The target is a NusB/RsmB/TIM44 domain-containing protein from Ureaplasma diversum.

Target sequence: MRTQWQKRVKLFQFSYAFLQNKNDPLKMVENALLHFDFSDEWLKAAEFVIAECDQIINLIKPFLNTNWSWERLSLVDRSLLIAAYAESIIIKTPKDVLIDQTIITAKNFGDAISFQYINAILDRLIK

Starting nanobody (numbered sequentially along the chain): QVQLQESGGGLVQPGGSLRLSCAASGTPFSGYFAGWYRQAPGKERELVASIYLTGSTIYAESVEGRFTISRDNVKNTLYLQMNSLKPEDTAMYYCRDALTNSWGQGTQVTVSS

In silico complex, binder last:
Amino acid sequence: MRTQWQKRVKLFQFSYAFLQNKNDPLKMVENALLHFDFSDEWLKAAEFVIAECDQIINLIKPFLNTNWSWERLSLVDRSLLIAAYAESIIIKTPKDVLIDQTIITAKNFGDAISFQYINAILDRLIK
Amino acid sequence: QVQLQESGGGLVQPGGSLRLSCAASGTPFSGYFAGWYRQAPGKERELVASIYLTGSTIYAESVEGRFTISRDNVKNTLYLQMNSLKPEDTAMYYCRDALTNSWGQGTQVTVSS
């Protein structure tokens, strides 16, 4: 049995794997179906990441401060932002819940000192 | 290289309908991850509707219930049926194949009384 948090972590992990394999989107569809075992609406979120990744990145970039570029963010941080945006659009998780849960994921899988930065970006990105 | 050609745009009165078509050539995988985007003057390009490999569809909130995306895999063609058109739907509409990140040239839709 999977909780919403476990499904969210899977979308983050999928986004991480996708960023490493952007040149093979058909293989990533196969991974979403067979290896990550996404449910109906979460599979749609994974497909959204595959289709819209570059557009999502372009939406995030204006909210990076002047000392940071997308390329300087860790792969974990990039994946957290992409997955959170996809969840907001496809799953429609309420903004406050989404931001709080993304920070929990960041603390478990990423650089704990970066979570204030992730919070600030998501607060401006998520409507 | 995949070639995308949109058609079906034009001038229509508010409340009218249009059907956009996007014909793809050069690749057997066009249409697997396909969508319609639009750009109004002075605005950023935005997603209107997408259809994915599994048949799942996504719509912008502003068009949900009024627009319907579909595809014909035999003809390798993507469609956007636009009903109950509003002046705010006025934009250049682009077809996109997400697998190749290929864009069409666009077809203008103008909704004016």

All structures and binding changes here are computed predictions, not measurements.

What does Y to R at position 52 do? This CDR2 tyrosine of the binder lies against target E47, F48 and A51.

Prediction: The substitution is predicted to destabilize the complex greatly, so the starting design remains the incumbent. No reliable pose emerges, which suggests that a flexible, charged chain cannot replace the ring, even near a glutamate.

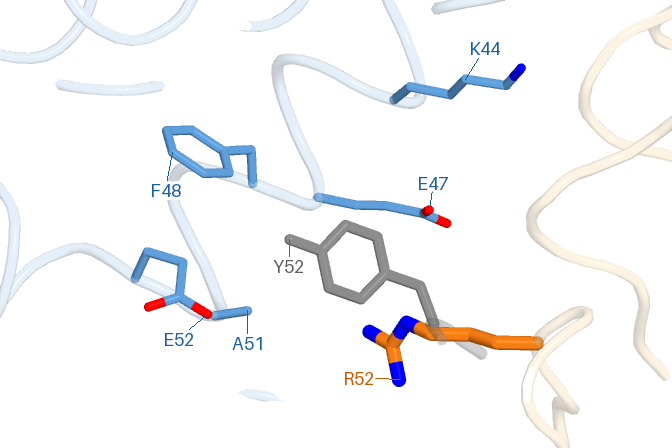
Y to R at position 52 near target E47, F48 and A51, with the old side chain gray, the new one orange and target residues blue. Throughout, dashed lines are the polar contacts of just the one model drawn; the discussion ignores those that don't recur across predictions.

What about Y to V at position 52, in place of the same ring?

Prediction: This variant is predicted to bind far worse and is dropped. Its placement is uncertain too; valine is hydrophobic but probably too short to cover the patch.

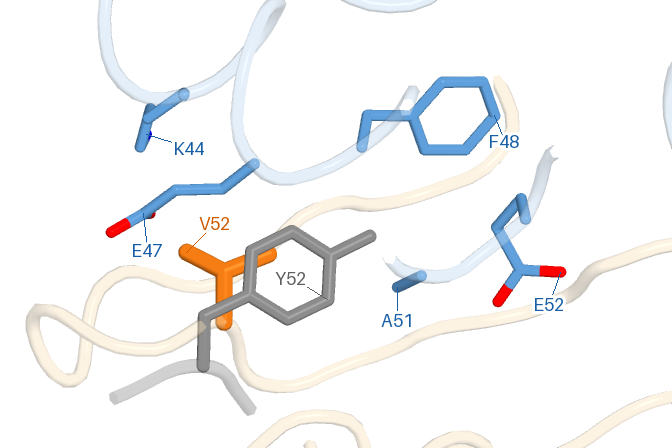
Y to V at position 52, beside target E47, F48 and A51.

How does Y to F at position 52 fare with R to K at position 96? In CDR3, R96 forms a salt bridge with target E52 and hydrogen-bonds to the backbone of target A51.

Prediction: The predicted effect is strongly negative, and neither substitution is kept. Both are conservative, but without a dependable pose the missing hydroxyl and the shorter cation cannot be judged separately.

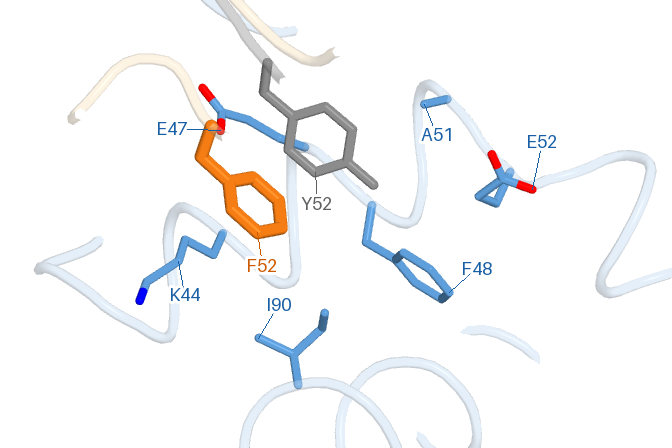
Y to F at position 52, with target E47, F48 and A51.

What follows from S to D at position 50, T to I at position 57 and R to A at position 96? In CDR2, S50 grazes target E52 and T57 makes a backbone hydrogen bond with target K44, while R96 pairs with target E52.

Prediction: The trio is predicted to destabilize the complex severely and is discarded. The model finds no convincing pose. Removing a positive charge and adding a negative one near target E52 is a plausible cause.

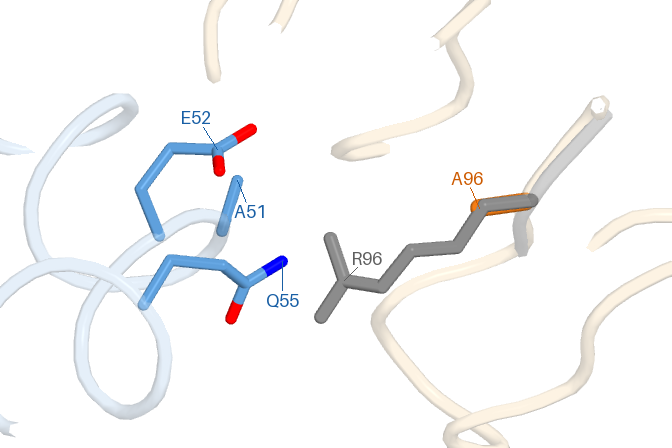
R to A at position 96, laid onto the earlier design's pose, near target A51, E52 and Q55.

What happens with F to M at position 33 and I to V at position 58? F33 in CDR1 contacts target V29, E47, I50 and A51; I58 in CDR2 contacts target K44, F48 and I90.

Prediction: The pair is predicted to stabilize the complex and becomes the incumbent. M33 gives up target A51 and V58 gives up target F48, but binder Y52 gains target K44 and binder T54 gains target L43. Slimmer side chains may let CDR2 settle closer, though neither is tested alone.

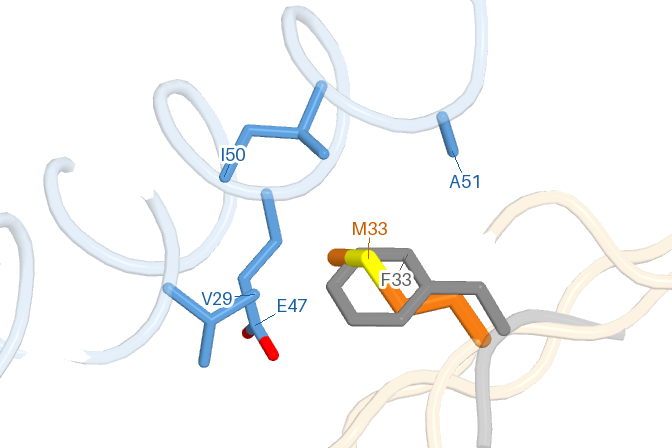
F to M at position 33, among target V29, E47, I50 and A51.

How do Y to K at position 32 and V to T at position 58 compare? Y32 in CDR1 rests on target L26, and V58 on target K44 and I90.

Prediction: The variant is predicted to bind worse, so the incumbent stays. K32 finds no lasting partner, T58 keeps only target I90, and binder Y52 loses target A51. Added polarity probably suits these hydrophobic contacts poorly.

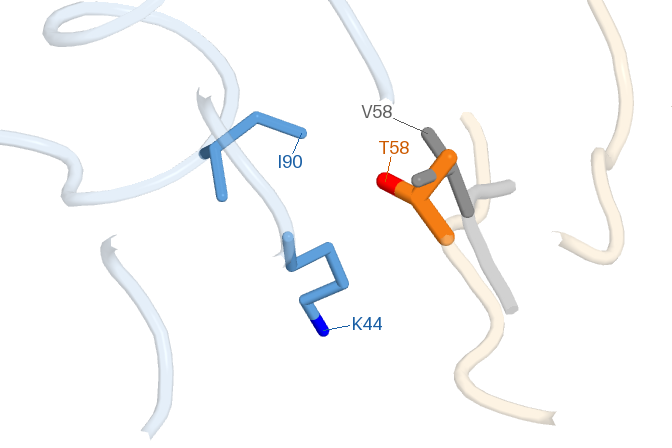
V to T at position 58, with target K44 and I90.

What does S to M at position 50 do, where the binder's serine only brushes target E52?

Prediction: The predicted effect is negative, and serine is retained. M50 merely skims target A51 and E52, while binder Y52 loses target A51 and binder T54 loses its backbone hydrogen bond with target E47. The extra bulk may displace its neighbors.

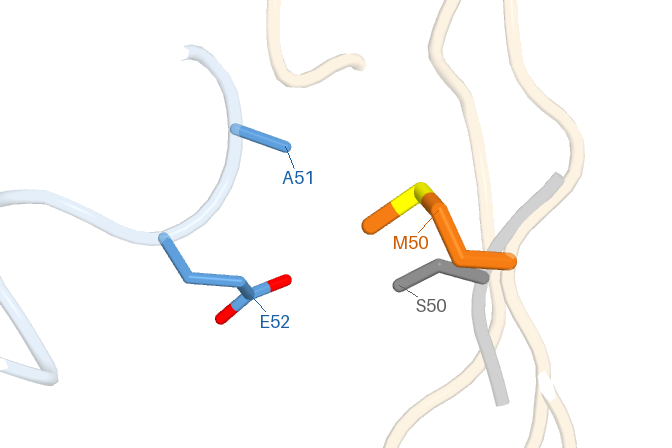
S to M at position 50, near target A51 and E52.

What comes of L to V at position 53, S to R at position 56 and L to T at position 99? In CDR2, L53 touches target V29 and makes a backbone hydrogen bond with target E47, and S56 meets target K44. L99 in CDR3 sits against target P25.

Prediction: Binding is predicted to be much worse, and all three are dropped. No trustworthy pose remains to explain it, though an arginine near target K44 could be repelled.

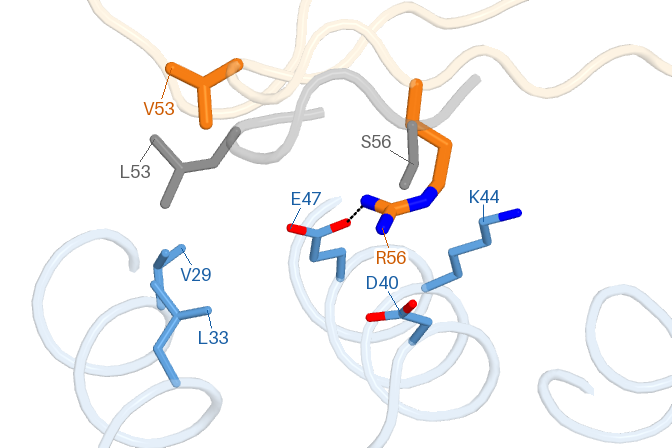
S to R at position 56 and L to V at position 53, with target V29, K44 and E47.

What about G to Y at position 31, V to Y at position 58 and L to I at position 99? G31 in CDR1 has no steady partner, V58 touches target K44 and I90, and L99 touches target P25.

Prediction: This variant is predicted to bind better and takes over as the incumbent. Y58 covers target I89 and I90, I99 spans target P25 and L26, and Y31 makes no regular contact. Wider hydrophobic coverage may outweigh what is lost: binder Y58 and S56 leave target K44, and binder Y52 leaves target A51.

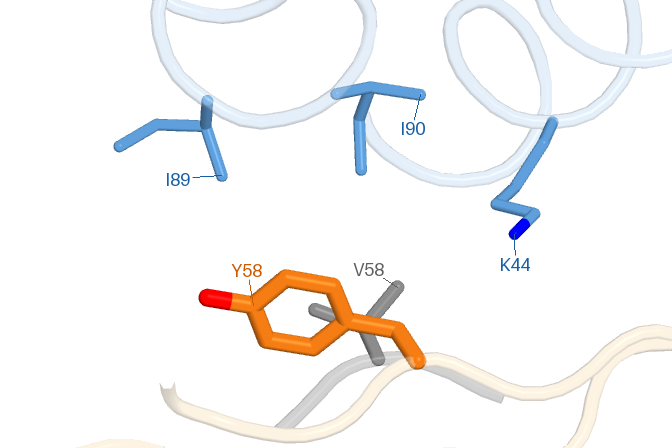
V to Y at position 58, with target K44, I89 and I90.

How do T to W at position 54 and I to Y at position 99 fare? T54 in CDR2 touches target L43 and E47, hydrogen-bonding to the latter through backbone and side chain. I99 lies on target P25 and L26.

Prediction: The pair is predicted to destabilize the complex sharply and is set aside. W54 contacts target L33 instead, and Y99 keeps only target L26. The lost hydrogen bonds probably matter, although either ring could be responsible.

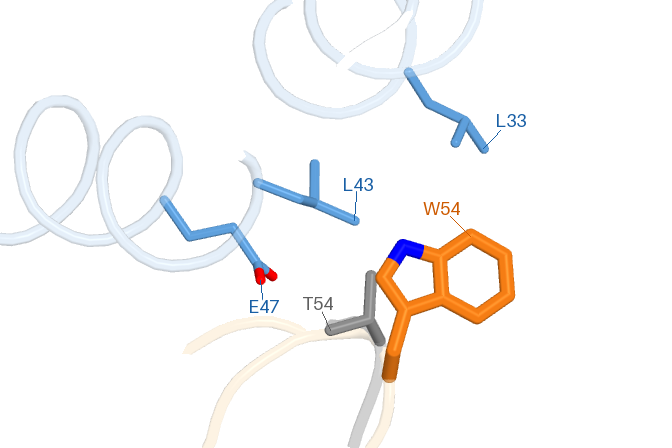
T to W at position 54, near target L33, L43 and E47.

What does Y to F at position 32 do? In the incumbent, this tyrosine only grazes target L26.

Prediction: The predicted effect is neutral, so tyrosine stays. F32 sits more fully against target L26, and the hydroxyl appears to contribute little.

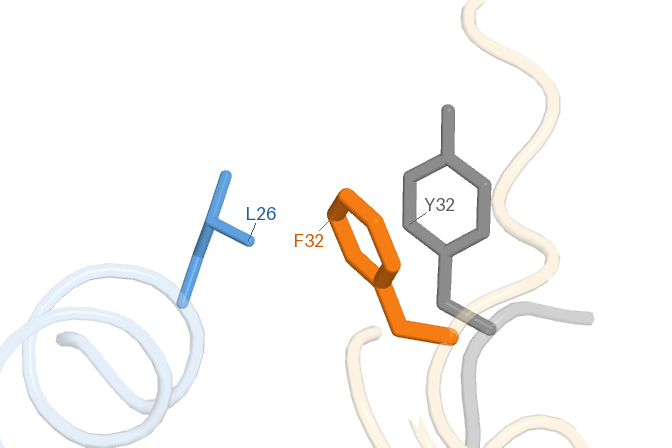
Y to F at position 32, beside target L26.

What happens with L to I at position 53 and T to S at position 57? L53 touches target V29, and the two residues make backbone hydrogen bonds with target E47 and K44, respectively.

Prediction: Predicted binding is about the same, and the incumbent stands. I53 adds target L33, while binder T54 stops packing against target E47. Both backbone bonds survive, which may explain the tolerance.

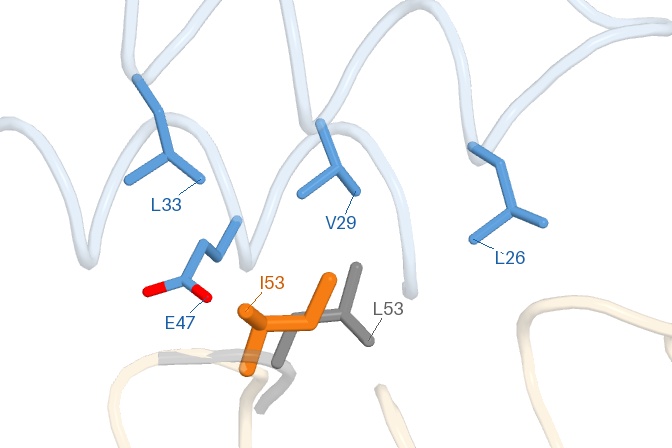
L to I at position 53, with target V29, L33 and E47.

What about L to T at position 53, replacing the leucine that meets target V29 and E47?

Prediction: The predicted stability hardly changes, so threonine is not adopted. T53 keeps the leucine's contacts and adds packing and a hydrogen bond with target E47, and binder M33 regains target A51. However, binder T54 loses its hold on target E47, so the changes may cancel.

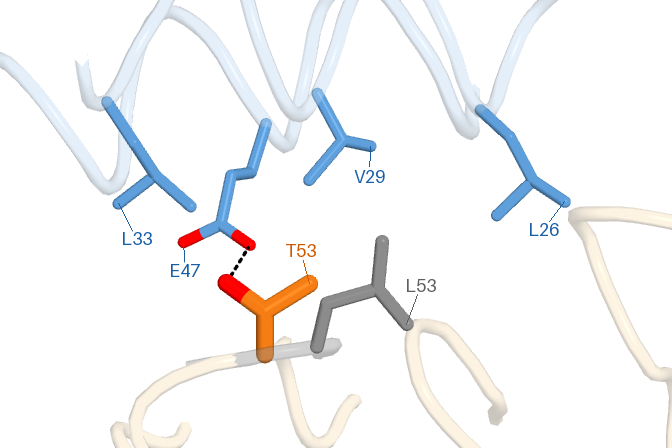
L to T at position 53, near target V29 and E47.

And what does L to A at position 53 do, shortening the side chain that touches target V29?

Prediction: Alanine is predicted to stabilize the complex and enters the incumbent. A53 loses target V29 but keeps the backbone bond with target E47, and binder S56 gains a hydrogen bond to that glutamate. A small residue may let the loop close around it.

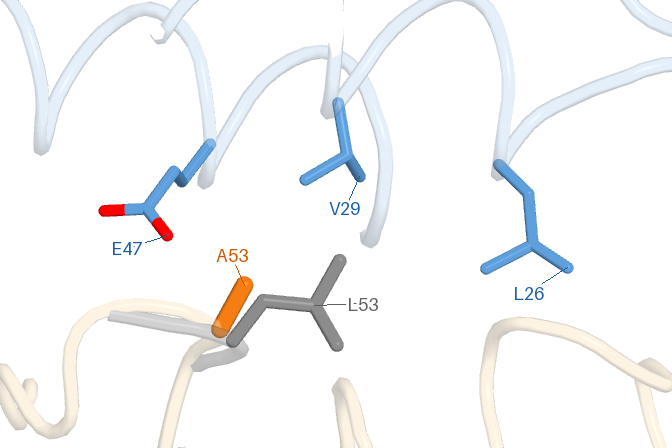
L to A at position 53, with target V29 and E47.

What follows from Y to I at position 32, A to L at position 98 and I to F at position 99? Y32 contacts target L26; in CDR3, A98 contacts target A51, and I99 target P25 and L26.

Prediction: The predicted effect is strongly negative, and the variant is dropped. Its pose is unresolved, so crowding by the larger CDR3 residues is only a guess.

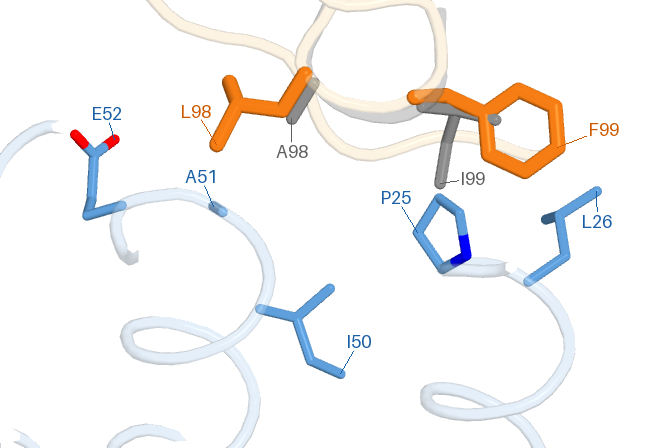
I to F at position 99 and A to L at position 98, laid onto the earlier design's pose, near target P25, L26 and A51.

How do T to I at position 54 and R to K at position 96 compare? T54 hydrogen-bonds to target E47, and R96 to the backbone of target A51 while pairing with target E52.

Prediction: The variant is predicted to bind worse and is not kept. I54 only brushes target L43 and E47. K96 keeps the bond to target A51 and adds one to target Q55, but loses the salt bridge. Releasing either glutamate could account for the decline.

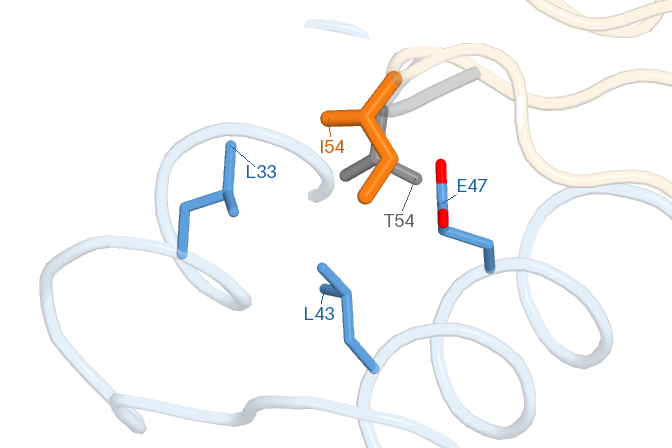
T to I at position 54, near target L33, L43 and E47.

What does I to V at position 99 do, where isoleucine covers target P25 and L26?

Prediction: Predicted binding is essentially unchanged, and isoleucine remains. V99 holds only target L26, while binder A53 picks up target V29, perhaps compensating.

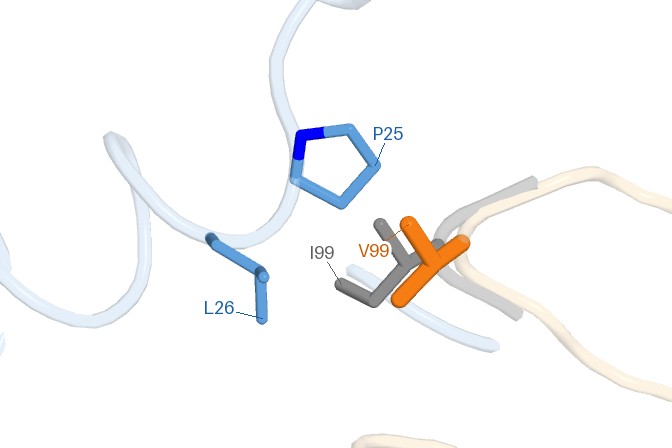
I to V at position 99, beside target P25 and L26.

What comes of T to P at position 54, T to V at position 57 and I to L at position 99? T54 and T57 hydrogen-bond to target E47 and K44, respectively, and I99 rests on target P25 and L26.

Prediction: These substitutions are predicted to destabilize the complex greatly and are discarded. No credible pose is found. Proline, lacking both a backbone NH and a hydroxyl, is the likeliest suspect, since earlier incumbents tolerate L99.

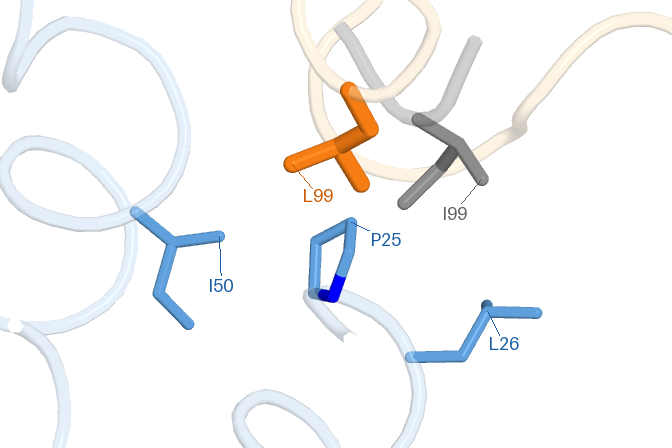
I to L at position 99, laid onto the earlier design's pose, near target P25, L26 and I50.

The best design overall carries Y31, M33, A53, Y58 and I99. It is predicted to bind far better than the start, with a confidently modelled interface.

Its sequence: QVQLQESGGGLVQPGGSLRLSCAASGTPFSYYMAGWYRQAPGKERELVASIYATGSTYYAESVEGRFTISRDNVKNTLYLQMNSLKPEDTAMYYCRDAITNSWGQGTQVTVSS

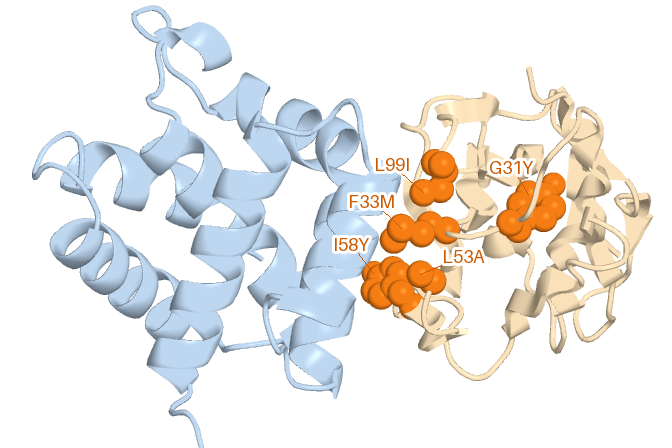
The whole final complex, with the target pale blue, the binder pale orange and side chains that differ from the start as orange spheres.

The predictions favor a binder that engages two glutamates on the target's helical surface. Target E47 takes hydrogen bonds from binder T54, S56 and the backbone of a small residue at position 53. Target E52 pairs with binder R96 and is also held by framework Y37 and L47. Binder Y52 lies across target K44, E47 and F48, and binder T57 adds a backbone bond with target K44.

Around this core, the favored side chains are largely hydrophobic: methionine at position 33 for target V29 and I50, tyrosine at 58 for target I89 and I90, an aromatic at 32 for target L26, alanine at 98 for target A51, and isoleucine or valine at 99 near target P25 and L26.

The predictions argue most directly against arginine or valine at position 52 and methionine at position 50. Replacing binder T54 or R96, or putting a ring at position 99, also looks unfavorable, though that evidence comes only from combined substitutions.